Client: The target is a bacterial oxidoreductase, or possibly one domain of it, with this sequence: MGWFRRKSASRNSDSLSTQELQHLEQFSRTRRGVEAYTEPQTNVTAMTVVLIAHDGEWTRRRVGSHKQAAQLAERLAIPIYEVAAAGYPPRMREWTRRQKERKAV

The starting minibinder is: QEPPLSPEDEELVEEYLAMPAEELLRFMESSGGGYMREVHREAYEAVKAKDRERLRRLMRDPQFRLFLRWFRRNYPEFF

Predicted structure:
């Protein structure tokens, strides 16, 4: 009766669900110039993969490891980078700025 | 002694030899915020030098091949 729930709420070592994988596949398939960026795990956050398109639009999901993120990038045929080494591309900041400007009009 | 490249990859080598290397550099700088991963640097140097055999060697490496194919597919206007 006191067994752990199988739902991965509040665990730090998440892996992509089927629905999350489908979302990332659709994001990549419907957008130009998608690249993957990994954000490192910290004591308080899980490792994440960020897909960033040509226009700077992005989507972000937790991953279980860098290896899982690399396997995803290979499946999608997109390059993968580490944020710690590469930084975020300028187009992501420009996307955020454009969203703020659109909301301010 | 290495297997021959596919006809598609041989054509891609010739397309890269014809492109201006400075365009590839500008893309890489905008993509990684000034960071150039080893695969990007090797591709840039091969294109800048017009080095067909170096590009053929890069095309045999899965990581380099993935980038070269991805760039051609997503940014055909540079070719």
């Amino acid at each position: 009766m006191g067994w752990f729930r199988r739902k991965s709420a509040s665990r730090n070592s998440d892996s992509l669900s089927t629905q999350e994988l489908q979302h990332l596949e659709q994001f990549s398939r419907t957008r130009r110039g998608v690249e993957a960026y990994t954000e490192p795990q910290t004591n308080v956050t899980a490792m994440t993969v960020v897909l960033i398109a040509h226009d700077g639009e992005w989507t972000r999901r937790r991953v279980g490891s860098h290896k899982q993120a690399a396997q995803l990038a290979e499946r999608l045929a997109i390059p993968i980078y580490e944020v710690a080494a590469a930084g975020y591309p300028p187009r992501m900041r420009e996307w955020t700025r454009r969203q703020k400007e659109r909301k301010a009009v | 002694q290495e297997p021959p490249l596919s006809p598609e990859d041989e054509e891609l080598v010739e397309e890269y030899l014809a492109m201006p290397a400075e365009e590839l550099l500008r893309f890489m700088e905008s993509s990684g915020g000034g960071y150039m991963r080893e695969v990007h640097r090797e591709a840039y140097e091969a294109v800048k030098a017009k080095d067909r055999e170096r590009l053929r060697r890069l095309m045999r490496d899965p990581q380099f091949r993935l980038f070269l194919r991805w760039f051609r597919r997503n940014y055909p206007e540079f070719f």

Consultant: All structures and binding outcomes here are computed, and none is measured.

Client: The first trial substitutes W70I and E77L in the binder. What is the expected outcome?

Consultant: Probably much weaker binding, with no reliable pose. Binder W70, in helix 5, normally lies against target G33, V34, E35, I78 and P79 and hydrogen-bonds to the V34 backbone. Binder E77, in a loop, forms a salt bridge with target R32. The replacements offer neither hydrogen bond nor charge, but this trial cannot apportion the blame. The starting design remains the incumbent, our best so far.

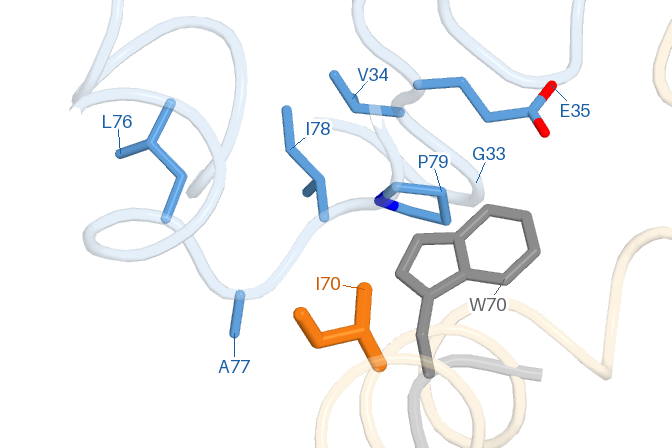
W70I overlaid on the earlier pose near target G33, V34, E35, I78 and P79, with the old side chain gray, the new one orange and target residues blue. Dashes in these pictures mark polar contacts in a single prediction; only those that persist from model to model count as bonds in the text.

Client: Relative to the incumbent, is the R37F, H40Y variant tighter or looser?

Consultant: Neither; predicted affinity is about the same. Binder R37, in a loop, and H40, in helix 3, both rest on target Y81, with H40 also hydrogen-bonding to it. Neither replacement keeps a steady contact. The pose shifts and binder Y35 and M36 meet Y81 instead, which may compensate. The incumbent stays.

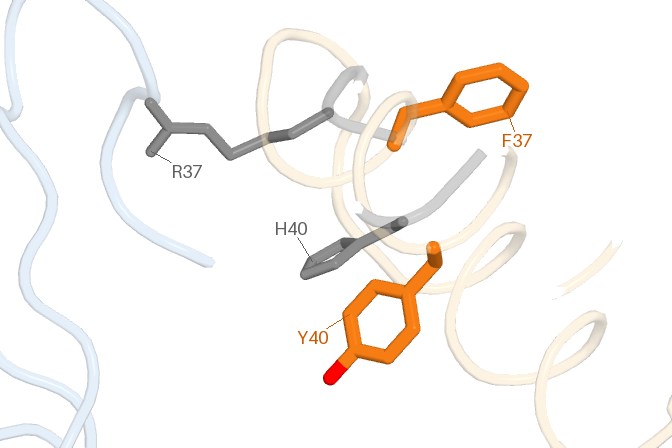
R37F and H40Y, with the old binder overlaid on the new pose and no target residue near enough to draw.

Client: What would you anticipate from Y75N?

Consultant: A large predicted decline, with no dependable placement of the binder. Its loop residue Y75 packs against target R32, G33 and H54 and hydrogen-bonds to H54. Asparagine is polar too, but probably too short to replace the ring and its hydroxyl.

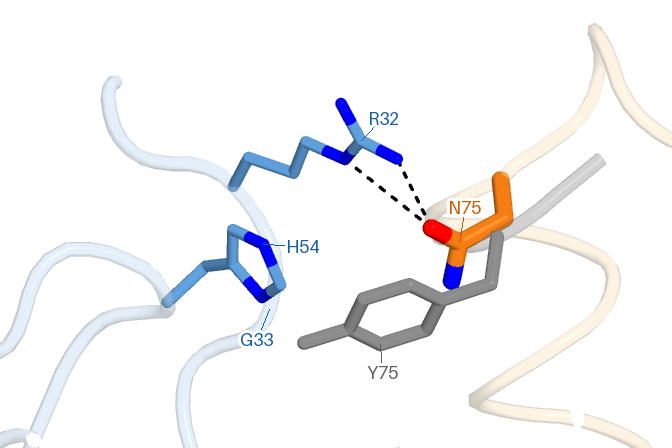
Y75N beside target R32, G33 and H54.

Client: Would R37H with L66Y be worth keeping?

Consultant: No, predicted binding falls sharply. Binder H37 still rests on target Y81. In helix 5, however, L66 covered target A77, I78 and P79, whereas tyrosine packs against and hydrogen-bonds to target E74. Leaving that nonpolar patch is a plausible cost, though R37H may contribute.

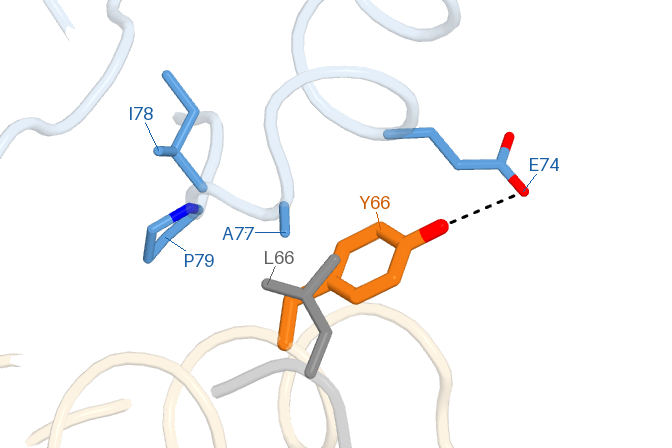
L66Y near target E74, A77, I78 and P79.

Client: What is the expected outcome of G32I?

Consultant: Probably unchanged binding. This binder loop glycine only grazes target Y37, while isoleucine packs against target Y81. The added contact brings no clear gain, so the incumbent stays.

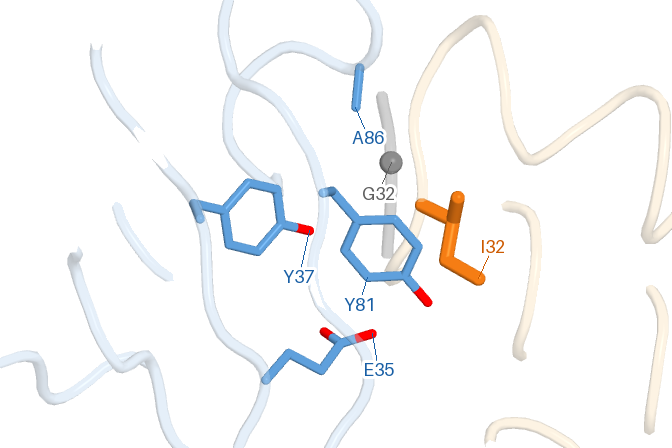
G32I among target E35, Y37, Y81 and A86.

Client: Is the R37S, L66F variant tighter or looser?

Consultant: Looser, by prediction. Binder S37 still touches target Y81, and F66 still covers target A77, I78 and P79. But binder W70 loses its packing with target V34 and I78 and its hydrogen bond to V34. A bulkier ring one helical turn away may unsettle the tryptophan, although the two substitutions are not separated here.

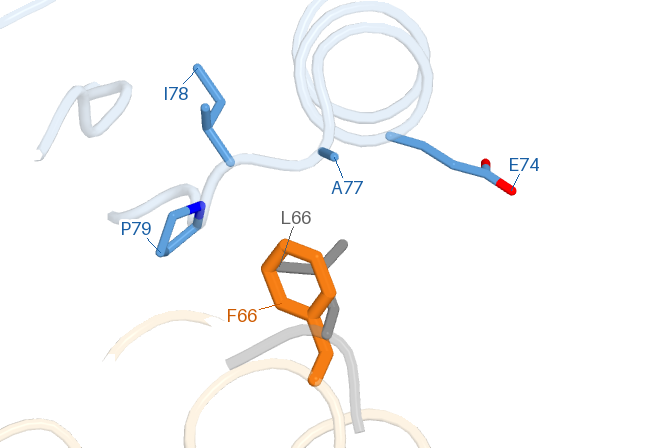
L66F near target E74, A77, I78 and P79.

Client: If the binder carried E77N, what would you anticipate?

Consultant: A decline in predicted binding. The salt bridge to target R32 disappears, and the shorter, neutral asparagine finds no steady partner. Binder H40 also loses its hydrogen bond to target Y81. The result suggests that a negative charge facing R32 is useful.

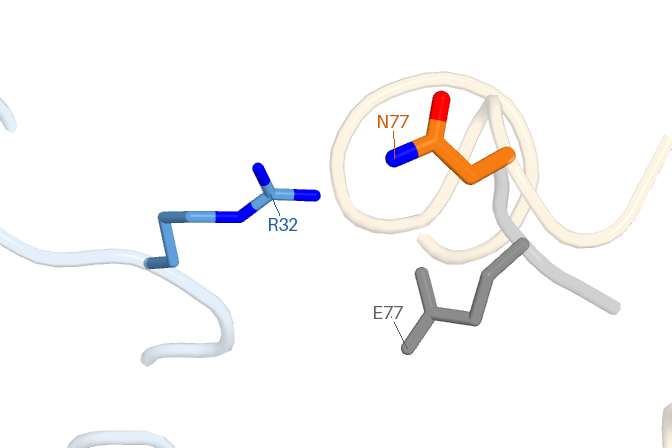
E77N with target R32.

Client: Would L66Y with E77Q be worth adopting?

Consultant: No, modelled binding is far weaker, and no pose is trustworthy. Glutamine has the length of binder E77 without the charge that pairs with target R32. Tyrosine again puts a large, polar-tipped ring where leucine met target A77, I78 and P79. Either could hurt.

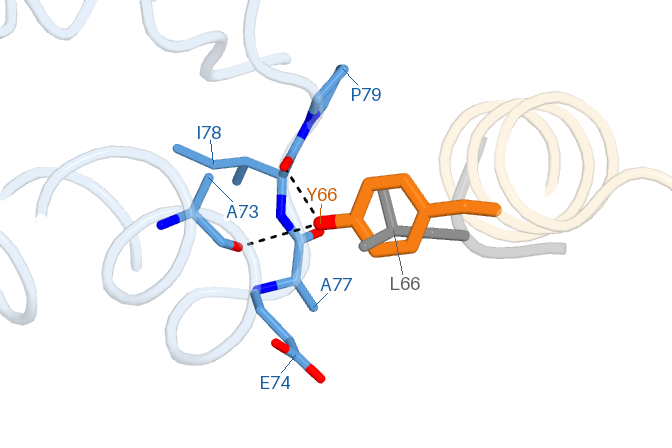
L66Y near target A73, E74, A77, I78 and P79.

Client: What is the expected outcome of W70I alone?

Consultant: Probably greatly diminished binding, again without a reliable pose. This substitution therefore does heavy damage even with binder E77 intact. Isoleucine is hydrophobic, but presumably cannot span target G33, V34, E35, I78 and P79 as the broad indole does, and its side chain has no NH for the V34 backbone.

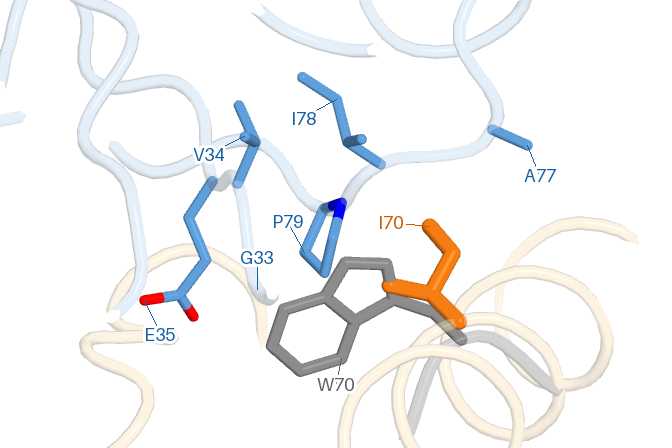
W70I overlaid on the earlier pose beside target G33, V34, E35, A77, I78 and P79.

Client: Does G32S with Y35P make a tighter or looser binder?

Consultant: Tighter, in the prediction. Both lie in a binder loop. Serine brushes target P90, where glycine grazed target Y37, and proline brushes target A85, where tyrosine had no steady contact. Binder R37 also gains a hydrogen bond to target Y37. Such light touches explain little, but replacing a glycine and adding a proline may hold the loop in a useful shape. Neither earns the credit alone, and both enter the new incumbent.

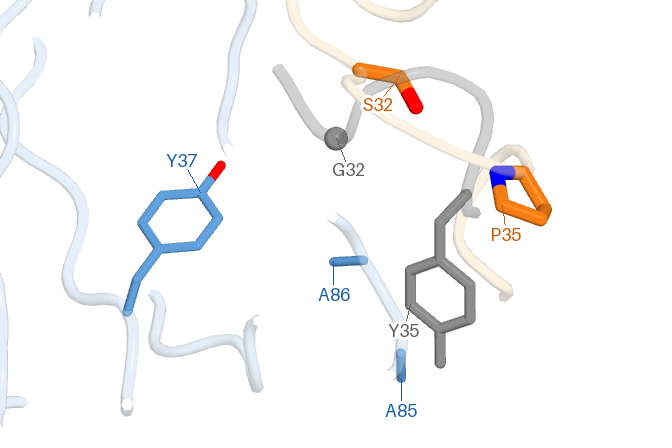
G32S and Y35P near target Y37, A85 and A86.

Client: What would you anticipate from R37M with Y75W?

Consultant: A predicted decline. Binder R37 hydrogen-bonds to target Y37 and rests on Y81 and A86, while methionine has no steady contact. Binder W75 keeps the packing on target R32, G33 and H54 but lacks the hydrogen bond to H54.

Binder P35 and M36 move against target Y81, yet the backbone hydrogen bond between binder G34 and target A86 goes. So does the packing of binder L66 on target P79 and binder W70 on target V34. Lost polar contacts at either substituted position could be responsible.

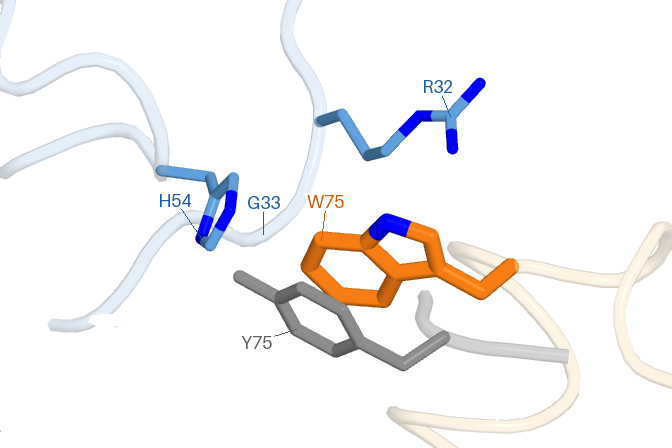
Y75W beside target R32, G33 and H54.

Client: Would L66W with W70F be worth keeping?

Consultant: No, predicted binding drops steeply, and the binder has no convincing pose. Tryptophan may crowd the target's A77, I78 and P79 patch, while phenylalanine cannot donate the hydrogen bond to target V34. Aromatic rings on this face of helix 5 do not appear interchangeable.

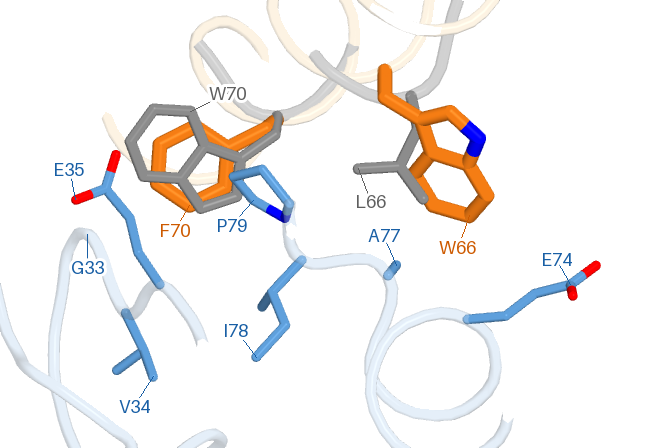
W70F and L66W near target G33, V34, E35, E74, A77, I78 and P79.

Client: What is the expected outcome of L66F alone?

Consultant: Probably much weaker binding. Leucine sits against target A77, I78 and P79, but phenylalanine now only skims I78 and P79. With nothing else changed from the incumbent, this suggests that the patch needs a particular shape as well as hydrophobicity.

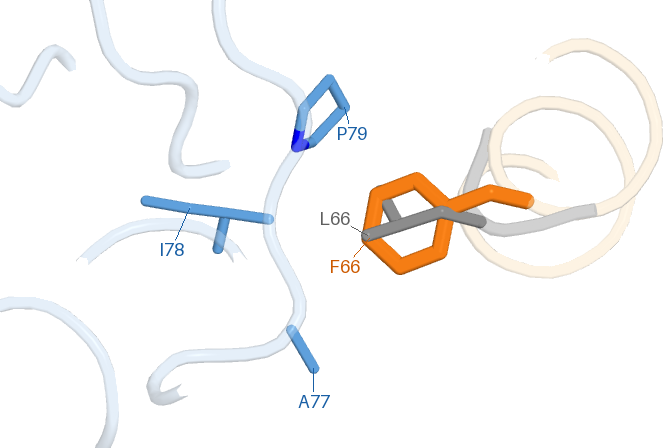
L66F beside target A77, I78 and P79.

Client: Is the S32M, H40L variant tighter or looser?

Consultant: Looser, as modelled. Binder S32 only brushes target P90, whereas methionine reaches target H54 and R91. Leucine loses the hydrogen bond that binder H40 made to target Y81 and has no steady contact. The pose shifts, bringing binder M36 onto Y81 but parting binder G34 from target A86 and binder R37 from target Y37 and Y81. The new packing apparently fails to repay those losses.

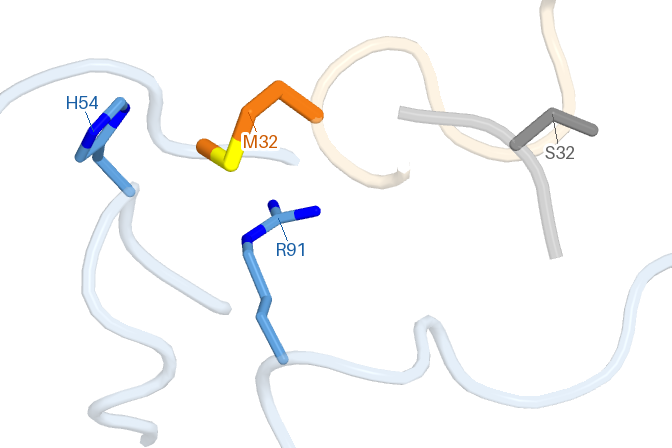
S32M near target H54 and R91, with the old binder overlaid on the new pose.

Client: If the binder carried R73L and N74Y, what would you anticipate?

Consultant: A large predicted decline. Both lie in helix 5, where R73 hydrogen-bonds to the backbone of target A77 and N74 to that of target G33. Leucine makes no steady contact. Tyrosine packs on target R32 and G33 and keeps its own backbone's hydrogen bond to R32, but loses the one to G33. The target's exposed backbone seems to want polar partners, though neither substitution is isolated.

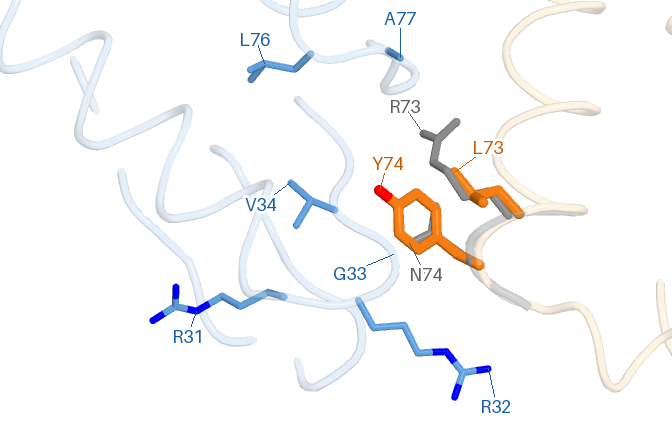
N74Y and R73L near target R31, R32, G33, V34, L76 and A77.

Client: Would S32R with R37K be worth adopting?

Consultant: No, predicted binding declines. The binder's new arginine only skims target E35, A86, Y88, P89 and P90. Lysine keeps the charge at binder position 37 but loses the contacts with target Y37, Y81 and A86, and binder L66 comes off target P79. Arginine's flat, hydrogen-bonding tip may matter there beyond its charge, although S32R clouds that inference.

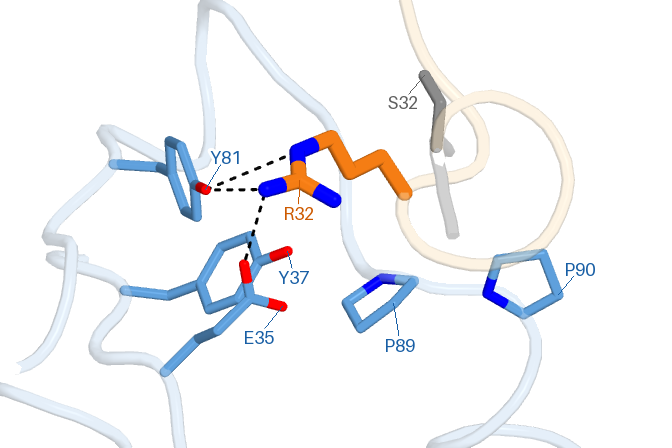
S32R near target E35, Y37, Y81, P89 and P90.

Client: What is the expected outcome of G33Y with W70D?

Consultant: Probably far weaker binding, with no credible pose. Binder G33 lies in a loop just touching the target from A86 through P90, where a tyrosine may not fit. Aspartate removes the broad ring of binder W70 and would put a negative charge near target E35. Given W70I, losing the tryptophan could be enough, so this says little about G33Y.

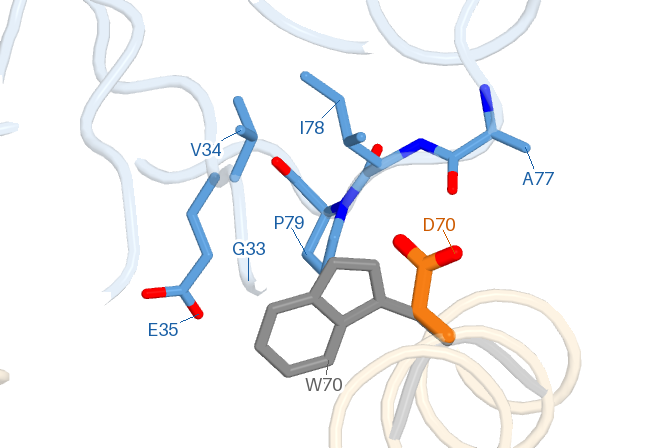
W70D overlaid on the earlier pose beside target G33, V34, E35, A77, I78 and P79.

Client: Is the L66I variant tighter or looser?

Consultant: Tighter, by prediction. Isoleucine keeps leucine's packing on target A77, I78 and P79 and adds target E74. It has the same size and nonpolar character but branches closer to the backbone, which seems to suit this patch better than leucine or the rings do. L66I joins G32S and Y35P in the incumbent.

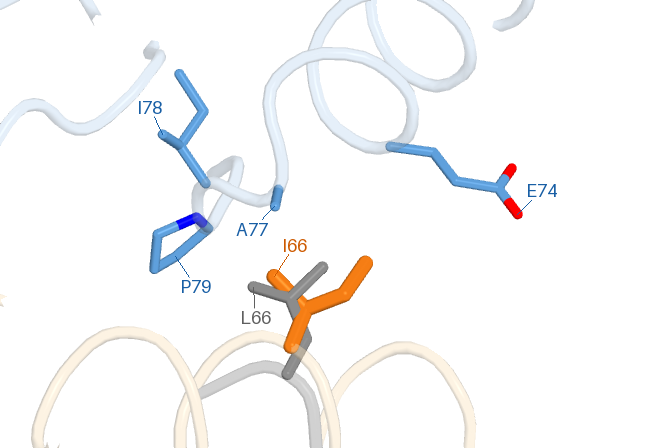
L66I beside target E74, A77, I78 and P79.

Client: What would you anticipate from W70Y with E77Y?

Consultant: A large predicted decline. Binder Y70 retains the tryptophan's packing partners and hydrogen-bonds to the backbones of target G33 and V34, but Y77 gives up the salt bridge to target R32 and has no steady contact. Binder H40 gains packing on target Y81, while binder G34 loses its hydrogen bond to target A86, binder R37 its packing on target Y37, and binder I66 its packing on target P79. The missing charge probably contributes, but the contacts at position 70 do not explain the drop.

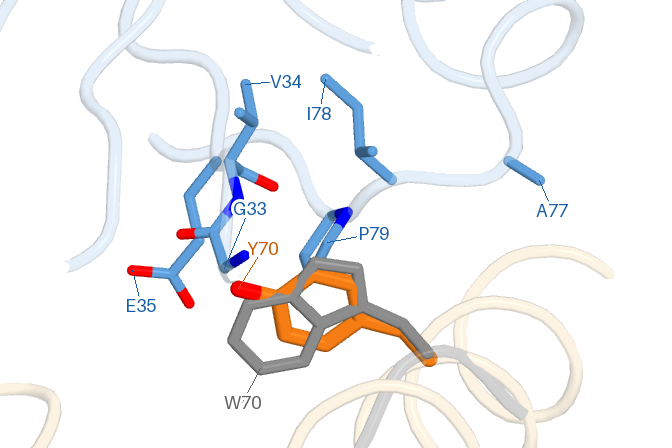
W70Y beside target G33, V34, E35, A77, I78 and P79.

Client: Which design is best overall?

Consultant: The one carrying G32S, Y35P and L66I, which has a confidently modelled interface and is predicted to bind far better than the start: QEPPLSPEDEELVEEYLAMPAEELLRFMESSSGGPMREVHREAYEAVKAKDRERLRRLMRDPQFRIFLRWFRRNYPEFF

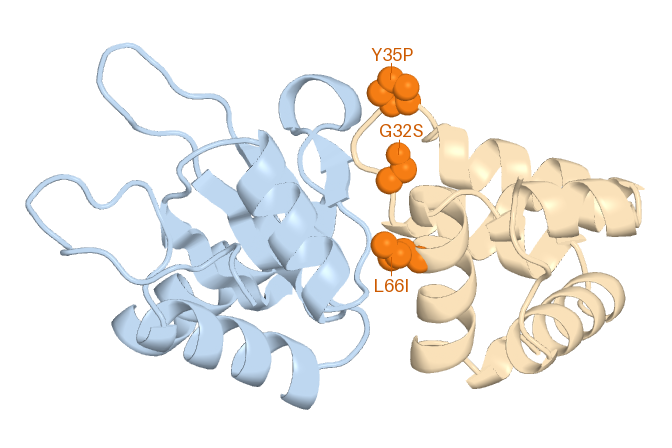
The final complex, with the target pale blue, the binder pale orange and side chains that differ from the start as orange spheres.

Client: What does this target want from a binder?

Consultant: The predictions favor an interface built on helix 5 and the loop after it. Binder position 70 suits tryptophan, spanning target G33, V34, E35, I78 and P79 and hydrogen-bonding to the V34 backbone. Position 66 suits a branched aliphatic side chain, with isoleucine the best tried. Position 75 suits tyrosine against target H54, and position 77 a glutamate facing target R32. Binder R73 and N74 supply hydrogen bonds to the target backbone, though they are only tested together.

On the other side, the favored binder loop has S32 and P35, with the G34 backbone bonded to target A86. Binder R37 forms a salt bridge with target E35, hydrogen-bonds to target Y37 and packs on Y37 and Y81, while binder H40 hydrogen-bonds to Y81. This region looks more adaptable, since the starting design tolerates some substitutions there.

The predictions argue against rings at binder position 66, shrinking W70 or Y75, removing the charge at 77, and trading the polar contacts of helix 5 for hydrophobic bulk.